# Reading an antibody interface with nucleoside diphosphate kinase

The starting design is an antibody Fv. Its heavy CDR-H1 and CDR-H2 rest on a largely hydrophobic patch of the kinase, CDR-H3 reaches toward a pair of arginines, and the light chain meets a polar loop.

Target sequence: MSFETTLVLIKPDAIQRNLSGKIINRIENTGLKIVGLKMIKIDKKLAKKHYQEHQEKPFFENLVDFISSSPVLAIAISGPNSIQKIRTLMGQTNPLDSPPGTIRGDYGIDLERNLIHGSANDSDALRELELFFDKKEIQNFKKSIDEWTGWTTEA

Starting design: VH: EVQLVESGPALVKPTQTLTLTCSFSGFSLDTDYIALSWIRQPPGKALEWLALILYYKKKDYITYSSSLKTRLTISKDTSKSQVVLTMTNMDPVDTATYYCARRYEGKTEGEDGLDLWGRGTLVTVSS VL: QPVLTQPPSASGTPGQRVTISCSGSSSNIGNGAVSWYQQVPGTAPKLLIYGNSNRPSGVPDRFSGSKSATSASLAISGLQSEDEADYYCAAGDTKSGYYDVFGGGTKLTVL

Folding the sequences together gives this model.
Amino acid sequence: MSFETTLVLIKPDAIQRNLSGKIINRIENTGLKIVGLKMIKIDKKLAKKHYQEHQEKPFFENLVDFISSSPVLAIAISGPNSIQKIRTLMGQTNPLDSPPGTIRGDYGIDLERNLIHGSANDSDALRELELFFDKKEIQNFKKSIDEWTGWTTEA
Amino acid sequence: EVQLVESGPALVKPTQTLTLTCSFSGFSLDTDYIALSWIRQPPGKALEWLALILYYKKKDYITYSSSLKTRLTISKDTSKSQVVLTMTNMDPVDTATYYCARRYEGKTEGEDGLDLWGRGTLVTVSS
Amino acid sequence: QPVLTQPPSASGTPGQRVTISCSGSSSNIGNGAVSWYQQVPGTAPKLLIYGNSNRPSGVPDRFSGSKSATSASLAISGLQSEDEADYYCAAGDTKSGYYDVFGGGTKLTVL
Repeated sequence: MSFETTLVLIKPDAIQRNLSGKIINRIENTGLKIVGLKMIKIDKKLAKKHYQEHQEKPFFENLVDFISSSPVLAIAISGPNSIQKIRTLMGQTNPLDSPPGTIRGDYGIDLERNLIHGSANDSDALRELELFFDKKEIQNFKKSIDEWTGWTTEA
Repeated sequence: EVQLVESGPALVKPTQTLTLTCSFSGFSLDTDYIALSWIRQPPGKALEWLALILYYKKKDYITYSSSLKTRLTISKDTSKSQVVLTMTNMDPVDTATYYCARRYEGKTEGEDGLDLWGRGTLVTVSS
Repeated sequence: QPVLTQPPSASGTPGQRVTISCSGSSSNIGNGAVSWYQQVPGTAPKLLIYGNSNRPSGVPDRFSGSKSATSASLAISGLQSEDEADYYCAAGDTKSGYYDVFGGGTKLTVL
């Protein structure tokens, strides 16, 4: 595969603040390809799997409650270096430390209300995509602009 | 100018109680997800984590190394900008440089790590 | 108690690339982020890599980190004499509840 796929969640605070359209626009402006998109309500079981690395930490239940508190948008995004490109676009975890021009720097409130999740690395992206998407929900298709955005003919 | 400074006795006798103070400046430990850890390093040997105190929603959460938990006590005095580690029943094998270090707990983002360390203080337990 | 396994030593000549491995388990490296620390002899450790592959401000880009399954790797390209130090990996462990489990350390010698 000549490209990678990452998971993005537009989190409850972004949904409740009507920021989902702005965030999707920012993602598309990178030239990356959205290959899956759905609104879901994350139940407690799925939330606990998503945050399993924190299961022994005192803030674990609050993370689970927050991500479960509203429907979210789950997005699968493909393209060259998509994992790093999305993380750069997001900004730093704390919006107060995030530069202008990042999603969190422009719109984020604080550590808990930072709008968006993006997979941290290759192994996390694989795990998280399996948690949130079935294979049939991921599309494989060409766009007219692929040659302009660094997509080559897929081998 | 963010810093941590360890202080305490350079020499302790076997069976005595060690008390170490970590003085911090330039940040607050009353910030959600901020933790302070104690780590030691015997001369010529590896780093060994001892204890952590984490602030979350107006409460402190404490975790100790399981092998040492009966000997360790950690406490925080925010008004003095200090964290104190007490270790009972010292033994010559406890001779080490003791560090305090700040941990930022990046809840979902892989930003975890000990991003600020003190210079360390050597504690020698005489035989 | 979980322990992360590192080679006790590594060496290289100036300009070479050196890698240092860190082996763990599904409850630590396989489940969470890896950090790396550089310790120049006589000084405190310094955070070198966090979140598997991220560099703090001030860390040269010749240092890079990666993770695959239950193993992590630190790579140092363009090796310089000041890189001679001890290197430690660390990760949290969900089985024990520890926030930081360290590796045994790797002494890097620049020849």

All structures here, and all judgments of whether binding rises, falls or holds, are computed rather than measured. Numbering runs sequentially along each chain. Binder residues are marked heavy or light, and unmarked residues are the target's. Each round modifies the incumbent, the best design so far.

## The hydrophobic patch and its surroundings

Round 1 makes heavy Asp32→Ser/Tyr33→Lys/Tyr56→Glu/Lys107→Arg. The aspartate sits near like-charged Glu112, both tyrosines pack on Phe59, and the lysine touches Phe59, Leu63 and Glu112. Predicted binding gets far worse. No reliable pose emerges, though putting charges where rings covered a hydrophobic surface is a plausible cause.

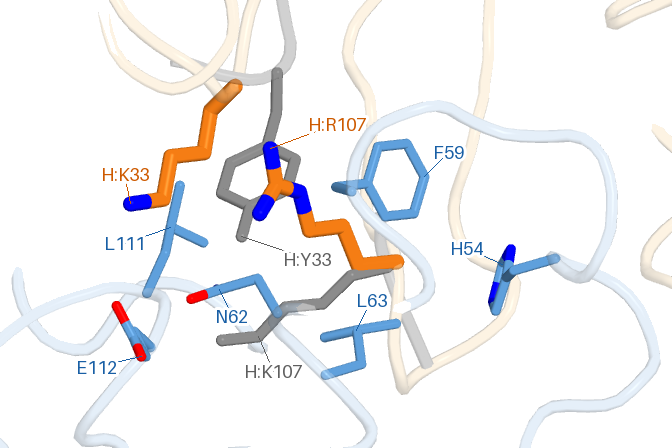
Heavy Lys107→Arg/Tyr33→Lys near Phe59, Leu111 and Glu112, with old side chains gray, new ones orange and target residues blue. Throughout, dashed lines are the polar contacts of just the one model drawn; the discussion ignores those that don't recur across predictions.

Round 2 makes heavy Tyr56→Asp/Tyr61→Leu/Tyr104→Ser/Glu111→Ala, whose original residues pack on Pro58, Phe59, Asn62, Leu111 and Thr93 between them. The thing to know is that this greatly weakens the modelled interaction. The pose is again uncertain, and the lost aromatic surface is only a suspect.

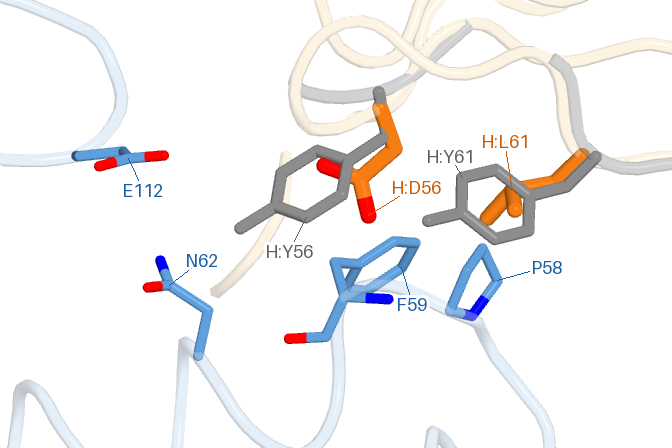
Heavy Tyr56→Asp/Tyr61→Leu, laid onto the earlier pose, near Pro58, Phe59 and Asn62.

## The polar loop and the arginine pair

Round 3 combines heavy Glu111→Asp, at Thr93, with light Asn52→Tyr/Thr94→Lys/Tyr99→Leu, at Asn121, Glu53 and Gln55, and Lys57 respectively. This mutant should bind less avidly than the incumbent. Light Tyr52 hydrogen-bonds to Asn121 and Ser123, but the pose shifts and heavy Lys107 loses His54 and Leu63, which may outweigh that gain.

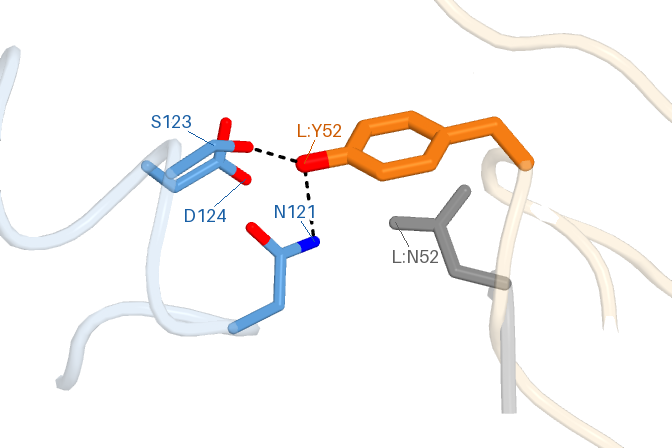
Light Asn52→Tyr beside Asn121, Ser123 and Asp124.

Round 4 makes heavy Glu109→Asp, where the glutamate forms salt bridges with Arg87 and Arg104 and packs on Thr93. Predicted binding gets better, and this becomes the incumbent. Aspartate keeps the Arg104 bridge, hydrogen-bonds to Thr93 and holds Arg87 through a backbone hydrogen bond. The same charge on a shorter side chain probably fits more snugly.

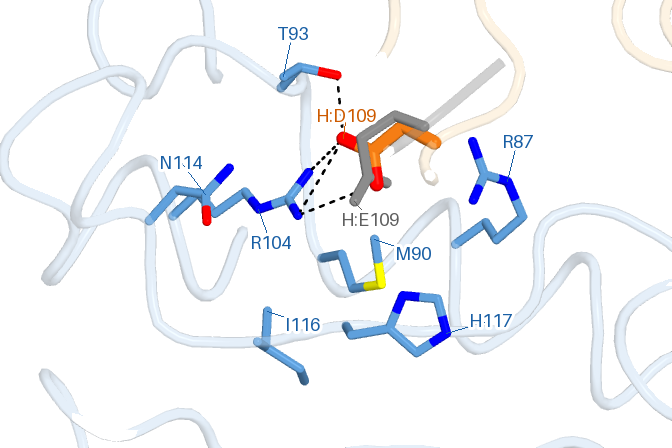
Heavy Glu109→Asp among Arg87, Thr93 and Arg104.

Round 5 makes light Asn31→Val/Asn52→Ser. The first asparagine hydrogen-bonds to Gln52 and packs on Glu53, while the second now bonds to Asn121. The pair strengthens the predicted interaction and is carried forward. Valine retains the packing, serine scarcely reaches Asn121, and light Lys67, in the framework, gains Ser123 and a salt bridge to Asp124. The light chain may be settling more favorably despite the lost hydrogen bonds.

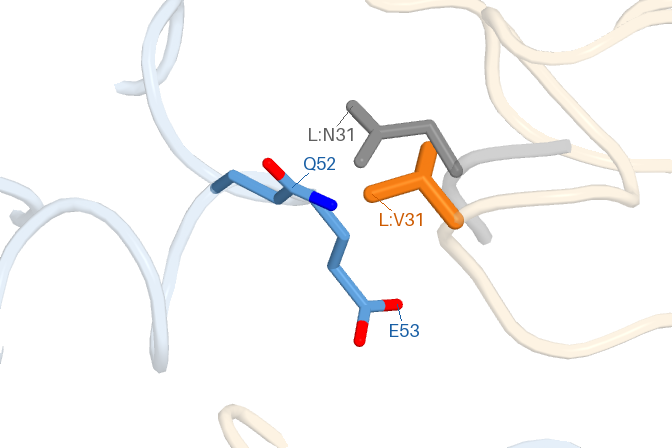
Light Asn31→Val against Gln52 and Glu53.

## CDR-H3 and its neighbors

Round 6 combines heavy Leu54→Val/Lys107→Ile/Glu111→Tyr with light Thr94→Asn. The leucine packs on Pro58 and Phe59, the lysine now pairs with Glu112, the glutamate bonds to Thr93, and the threonine lies on Glu53 and Gln55. This mutant should bind less avidly. Tyrosine bonds to Arg87 and asparagine to Gln52, but valine withdraws from Phe59 and isoleucine forfeits the salt bridge. The new hydrogen bonds apparently cannot compensate.

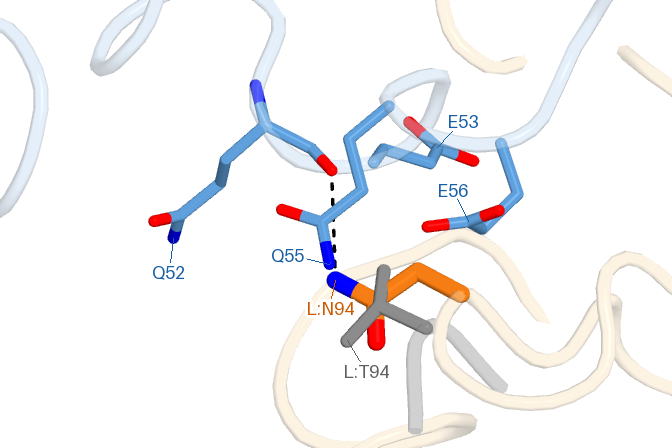
Light Thr94→Asn beside Gln52, Glu53 and Gln55.

Round 7 combines heavy Gly106→Asn/Lys107→Pro with light Gly32→Ala/Thr94→Ile. The glycines graze Thr93 and Glu53, the lysine bonds to His54, Leu111 and Glu112, and the threonine packs on Glu53 and Gln55. Predicted binding improves, and all four substitutions stay. Proline keeps the backbone bond to His54 and packs on Phe59, Leu63 and Leu111. Heavy Asn106 bonds to Thr93, heavy Thr108 gains Asn114, and the light substitutions keep their neighbors. A stiffer, better-packed loop is plausible, but no single substitution can claim the credit.

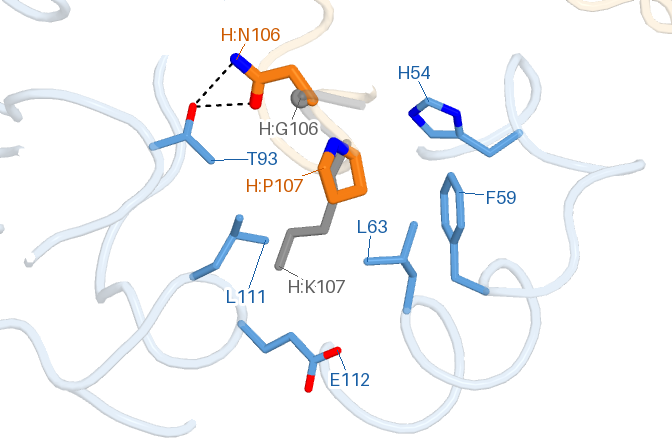
Heavy Lys107→Pro/Gly106→Asn near Phe59, Leu63, Thr93 and Leu111.

Round 8 makes heavy Tyr104→Leu, where the ring now only brushes Leu111. This leaves the modelled interaction about the same, so the incumbent stands. Leucine makes no lasting contact, suggesting that the position is peripheral.

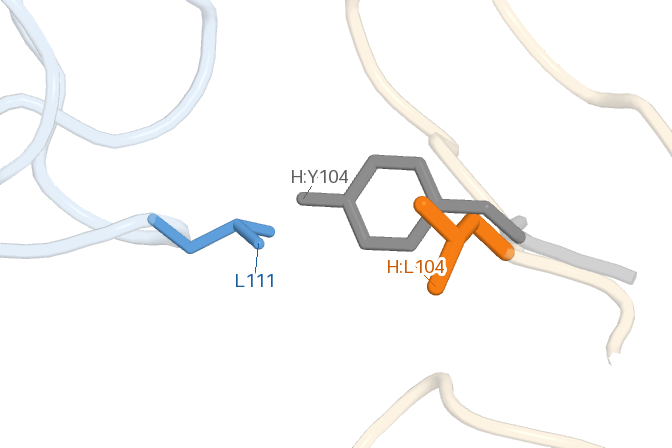
Heavy Tyr104→Leu near Leu111.

Round 9 makes heavy Tyr56→Thr/Pro107→Leu. The tyrosine covers Pro58 and Phe59 and bonds to Asn62, while the proline sits on Phe59, Leu63 and Leu111. This mutant should bind far less avidly. Threonine loses steady contact and leucine misses Leu63, so both may leave the patch less well covered.

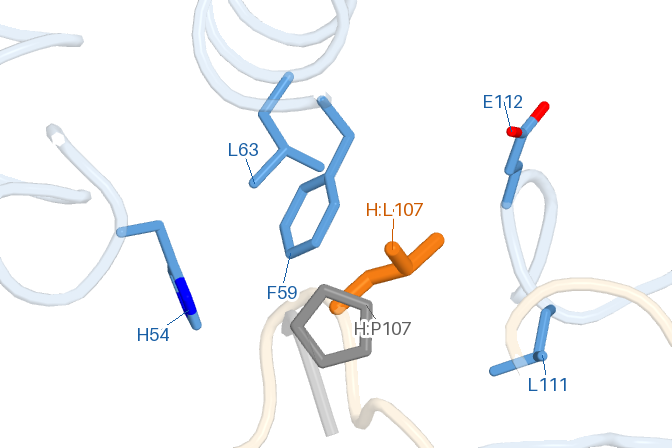
Heavy Pro107→Leu among Phe59, Leu63 and Leu111.

Round 10 makes heavy Glu105→Tyr/Asp109→Gln, replacing the salt-bridge partners of Lys57 and Arg104. Predicted binding gets worse. Tyrosine hydrogen-bonds to His54 and Lys57, and glutamine to Thr93 and Arg104. Neutral partners probably suit these positive charges less well than acids do.

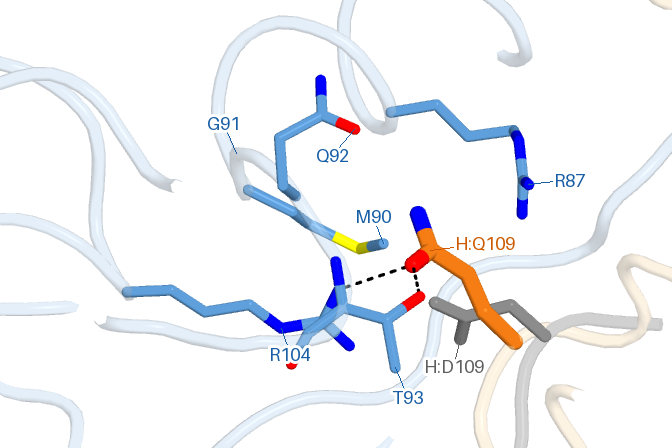
Heavy Asp109→Gln near Met90, Thr93 and Arg104.

## CDR-H2 and the surface around Pro58

Round 11 combines heavy Tyr56→Glu/Arg103→Lys/Glu111→Lys with light Tyr99→Arg. The heavy tyrosine covers Pro58 and Phe59, the glutamate now pairs with Arg87, and the arginine and light tyrosine adjoin Lys57. The set greatly weakens the predicted interaction. Heavy Glu56 retains only Phe59, and the other new residues make no stable contact. Lost packing and positive charges facing a positive surface could both contribute.

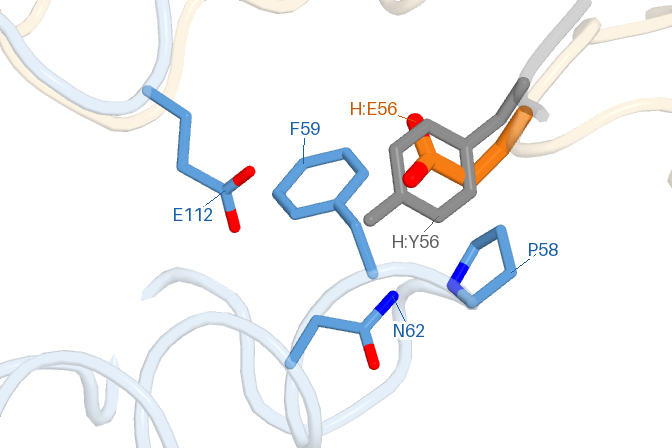
Heavy Tyr56→Glu near Pro58, Phe59 and Asn62.

Round 12 pairs heavy Tyr56→Met with light Tyr99→Asn, removing the rings on Pro58 and Phe59 and on Lys57. This mutant should bind much less avidly. Methionine packs on Phe59 and Asn62 but loses Pro58 and the hydrogen bond, while asparagine hardly meets Lys57. A flexible hydrophobic chain seems a poor stand-in for tyrosine.

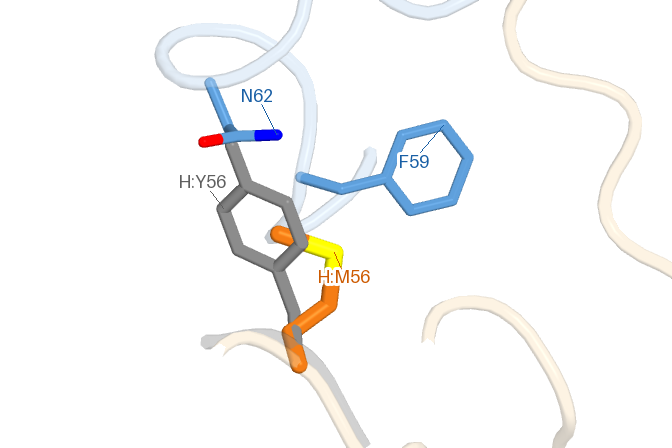
Heavy Tyr56→Met beside Phe59 and Asn62, with the old binder laid onto the new pose.

Round 13 makes heavy Tyr56→Asn/Tyr61→Gly, where both rings pack on Pro58. Predicted binding gets far worse. Asparagine keeps Pro58 but loses Phe59 and Asn62, and glycine only skims Pro58, probably leaving the patch exposed.

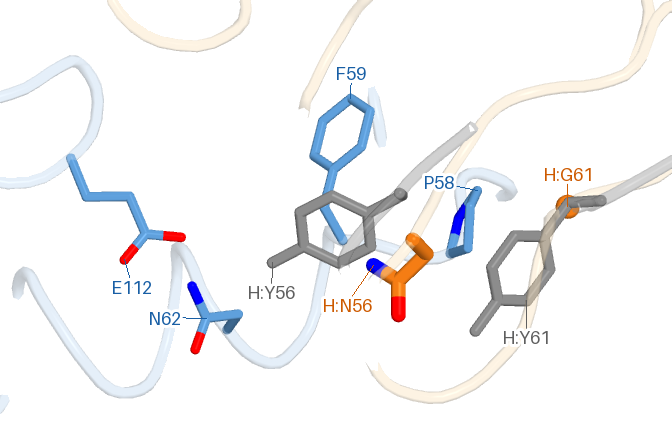
Heavy Tyr56→Asn/Tyr61→Gly near Pro58, Phe59 and Asn62.

## The tip of CDR-H3 and the flanking loops

Round 14 combines heavy Tyr56→Asn/Thr108→Val with light Ser52→Tyr/Ser53→Ile. The tyrosine bonds to Asn62, the threonine bonds to Asn114, and both serines graze Asn121. These changes sharply weaken the modelled interaction. Light Tyr52 packs on Asn121, but the other replacements touch only faintly. Valine lacks the hydroxyl to bond with Asn114, which may compound the loss of the ring.

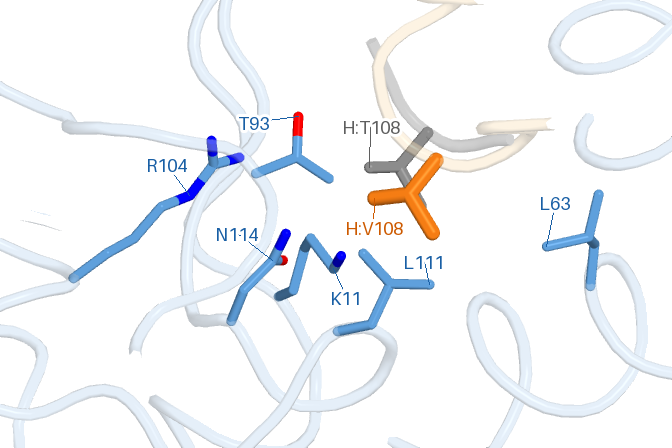
Heavy Thr108→Val near Lys11, Leu111 and Asn114.

Round 15 combines heavy Pro107→Lys/Asp109→Glu with light Ile94→Thr/Tyr98→Ser. The proline packs on the hydrophobic patch, the aspartate holds Arg87, Thr93 and Arg104, the isoleucine lies on Glu53 and Gln55, and the tyrosine has no steady partner. This mutant should bind far less avidly. Lysine approaches like-charged Lys11, glutamate retains only Arg104, and threonine loses Glu53. Reverting these three positions likely undoes their earlier fit.

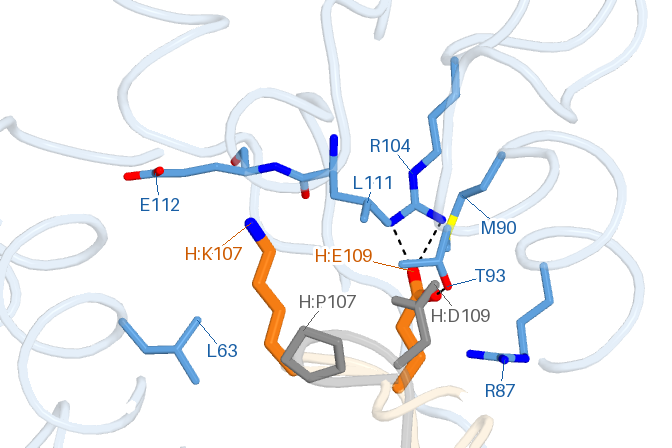
Heavy Pro107→Lys/Asp109→Glu near Leu63, Arg104 and Glu112.

Round 16 makes heavy Leu54→Val/Pro107→Val, both at residues that pack on Phe59. Predicted binding gets worse. Heavy Val54 slips off Phe59 and heavy Val107 loses Leu111, suggesting that reach and shape matter even among hydrophobic residues.

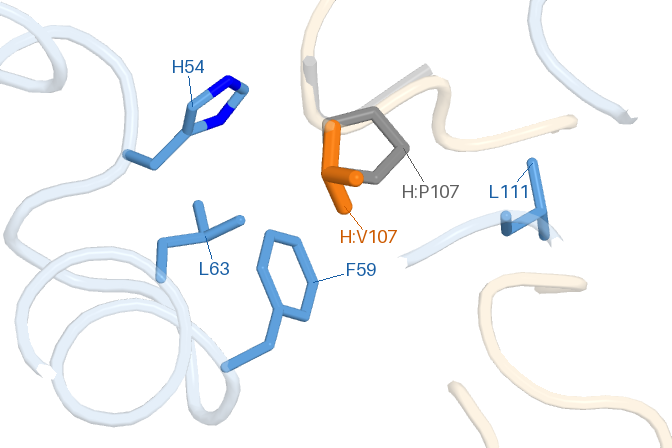
Heavy Pro107→Val among Phe59, Leu63 and Leu111.

Round 17 combines heavy Tyr56→Val/Tyr61→Trp/Thr108→Asn with light Asn54→Ser. The tyrosines pack on Pro58, the threonine bonds to Asn114, and the light asparagine has no regular contact. The combination weakens the predicted interaction. Tryptophan keeps Pro58 and heavy Asn108 bonds to Tyr51 and His117, but valine holds only Phe59, a likely cost.

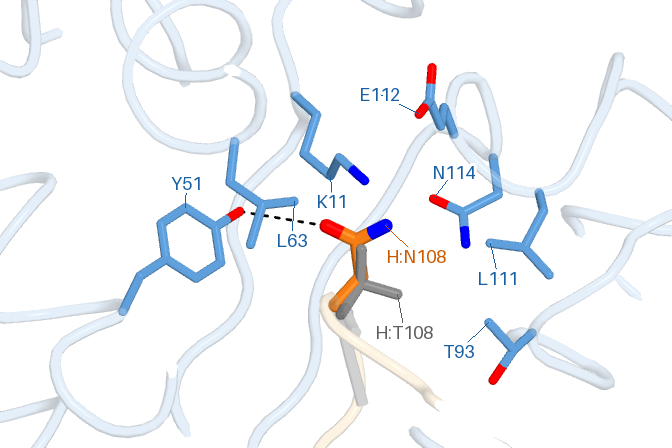
Heavy Thr108→Asn near Tyr51 and Asn114.

## The whole interface

The best design is the incumbent from round 7, carrying heavy Gly106→Asn/Lys107→Pro/Glu109→Asp and light Asn31→Val/Gly32→Ala/Asn52→Ser/Thr94→Ile. It is predicted to bind far better than the start, with a confidently modelled interface.

Final design: VH: EVQLVESGPALVKPTQTLTLTCSFSGFSLDTDYIALSWIRQPPGKALEWLALILYYKKKDYITYSSSLKTRLTISKDTSKSQVVLTMTNMDPVDTATYYCARRYENPTDGEDGLDLWGRGTLVTVSS VL: QPVLTQPPSASGTPGQRVTISCSGSSSNIGVAAVSWYQQVPGTAPKLLIYGSSNRPSGVPDRFSGSKSATSASLAISGLQSEDEADYYCAAGDIKSGYYDVFGGGTKLTVL

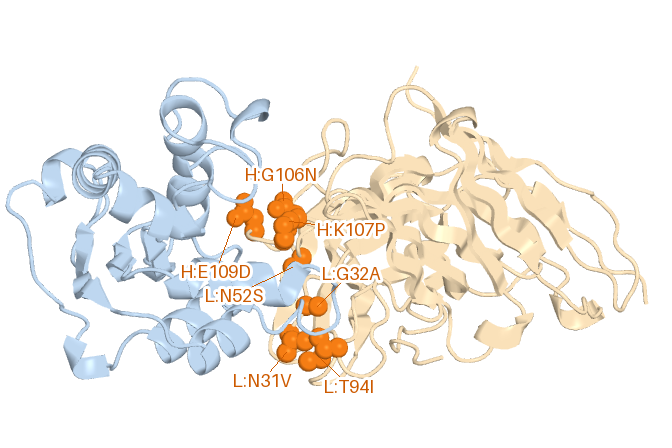
The final complex, with the target pale blue, the binder pale orange and side chains that differ from the start as orange spheres.

The predictions favor broad cover of Pro58, Phe59, Leu63 and Leu111 by heavy Tyr33, Leu54, Tyr56, Tyr61 and Pro107. Every variant replacing heavy Tyr56 fares worse, although none changes it alone.

They also favor acids opposite the target's positive charges: heavy Glu105 at Lys57, heavy Glu111 at Arg87 and, best supported, the short heavy Asp109 at Arg104. Small polar side chains, heavy Asn106 and Thr108, suit Thr93 and Asn114. Light Val31, Ile94 and Tyr99 supply packing along the loop from Gln52 to Lys57, while heavy position 104 appears tolerant.

The predictions argue against shrinking or charging the residues on the hydrophobic patch, neutralizing the acids, or giving up close packing to gain peripheral hydrogen bonds.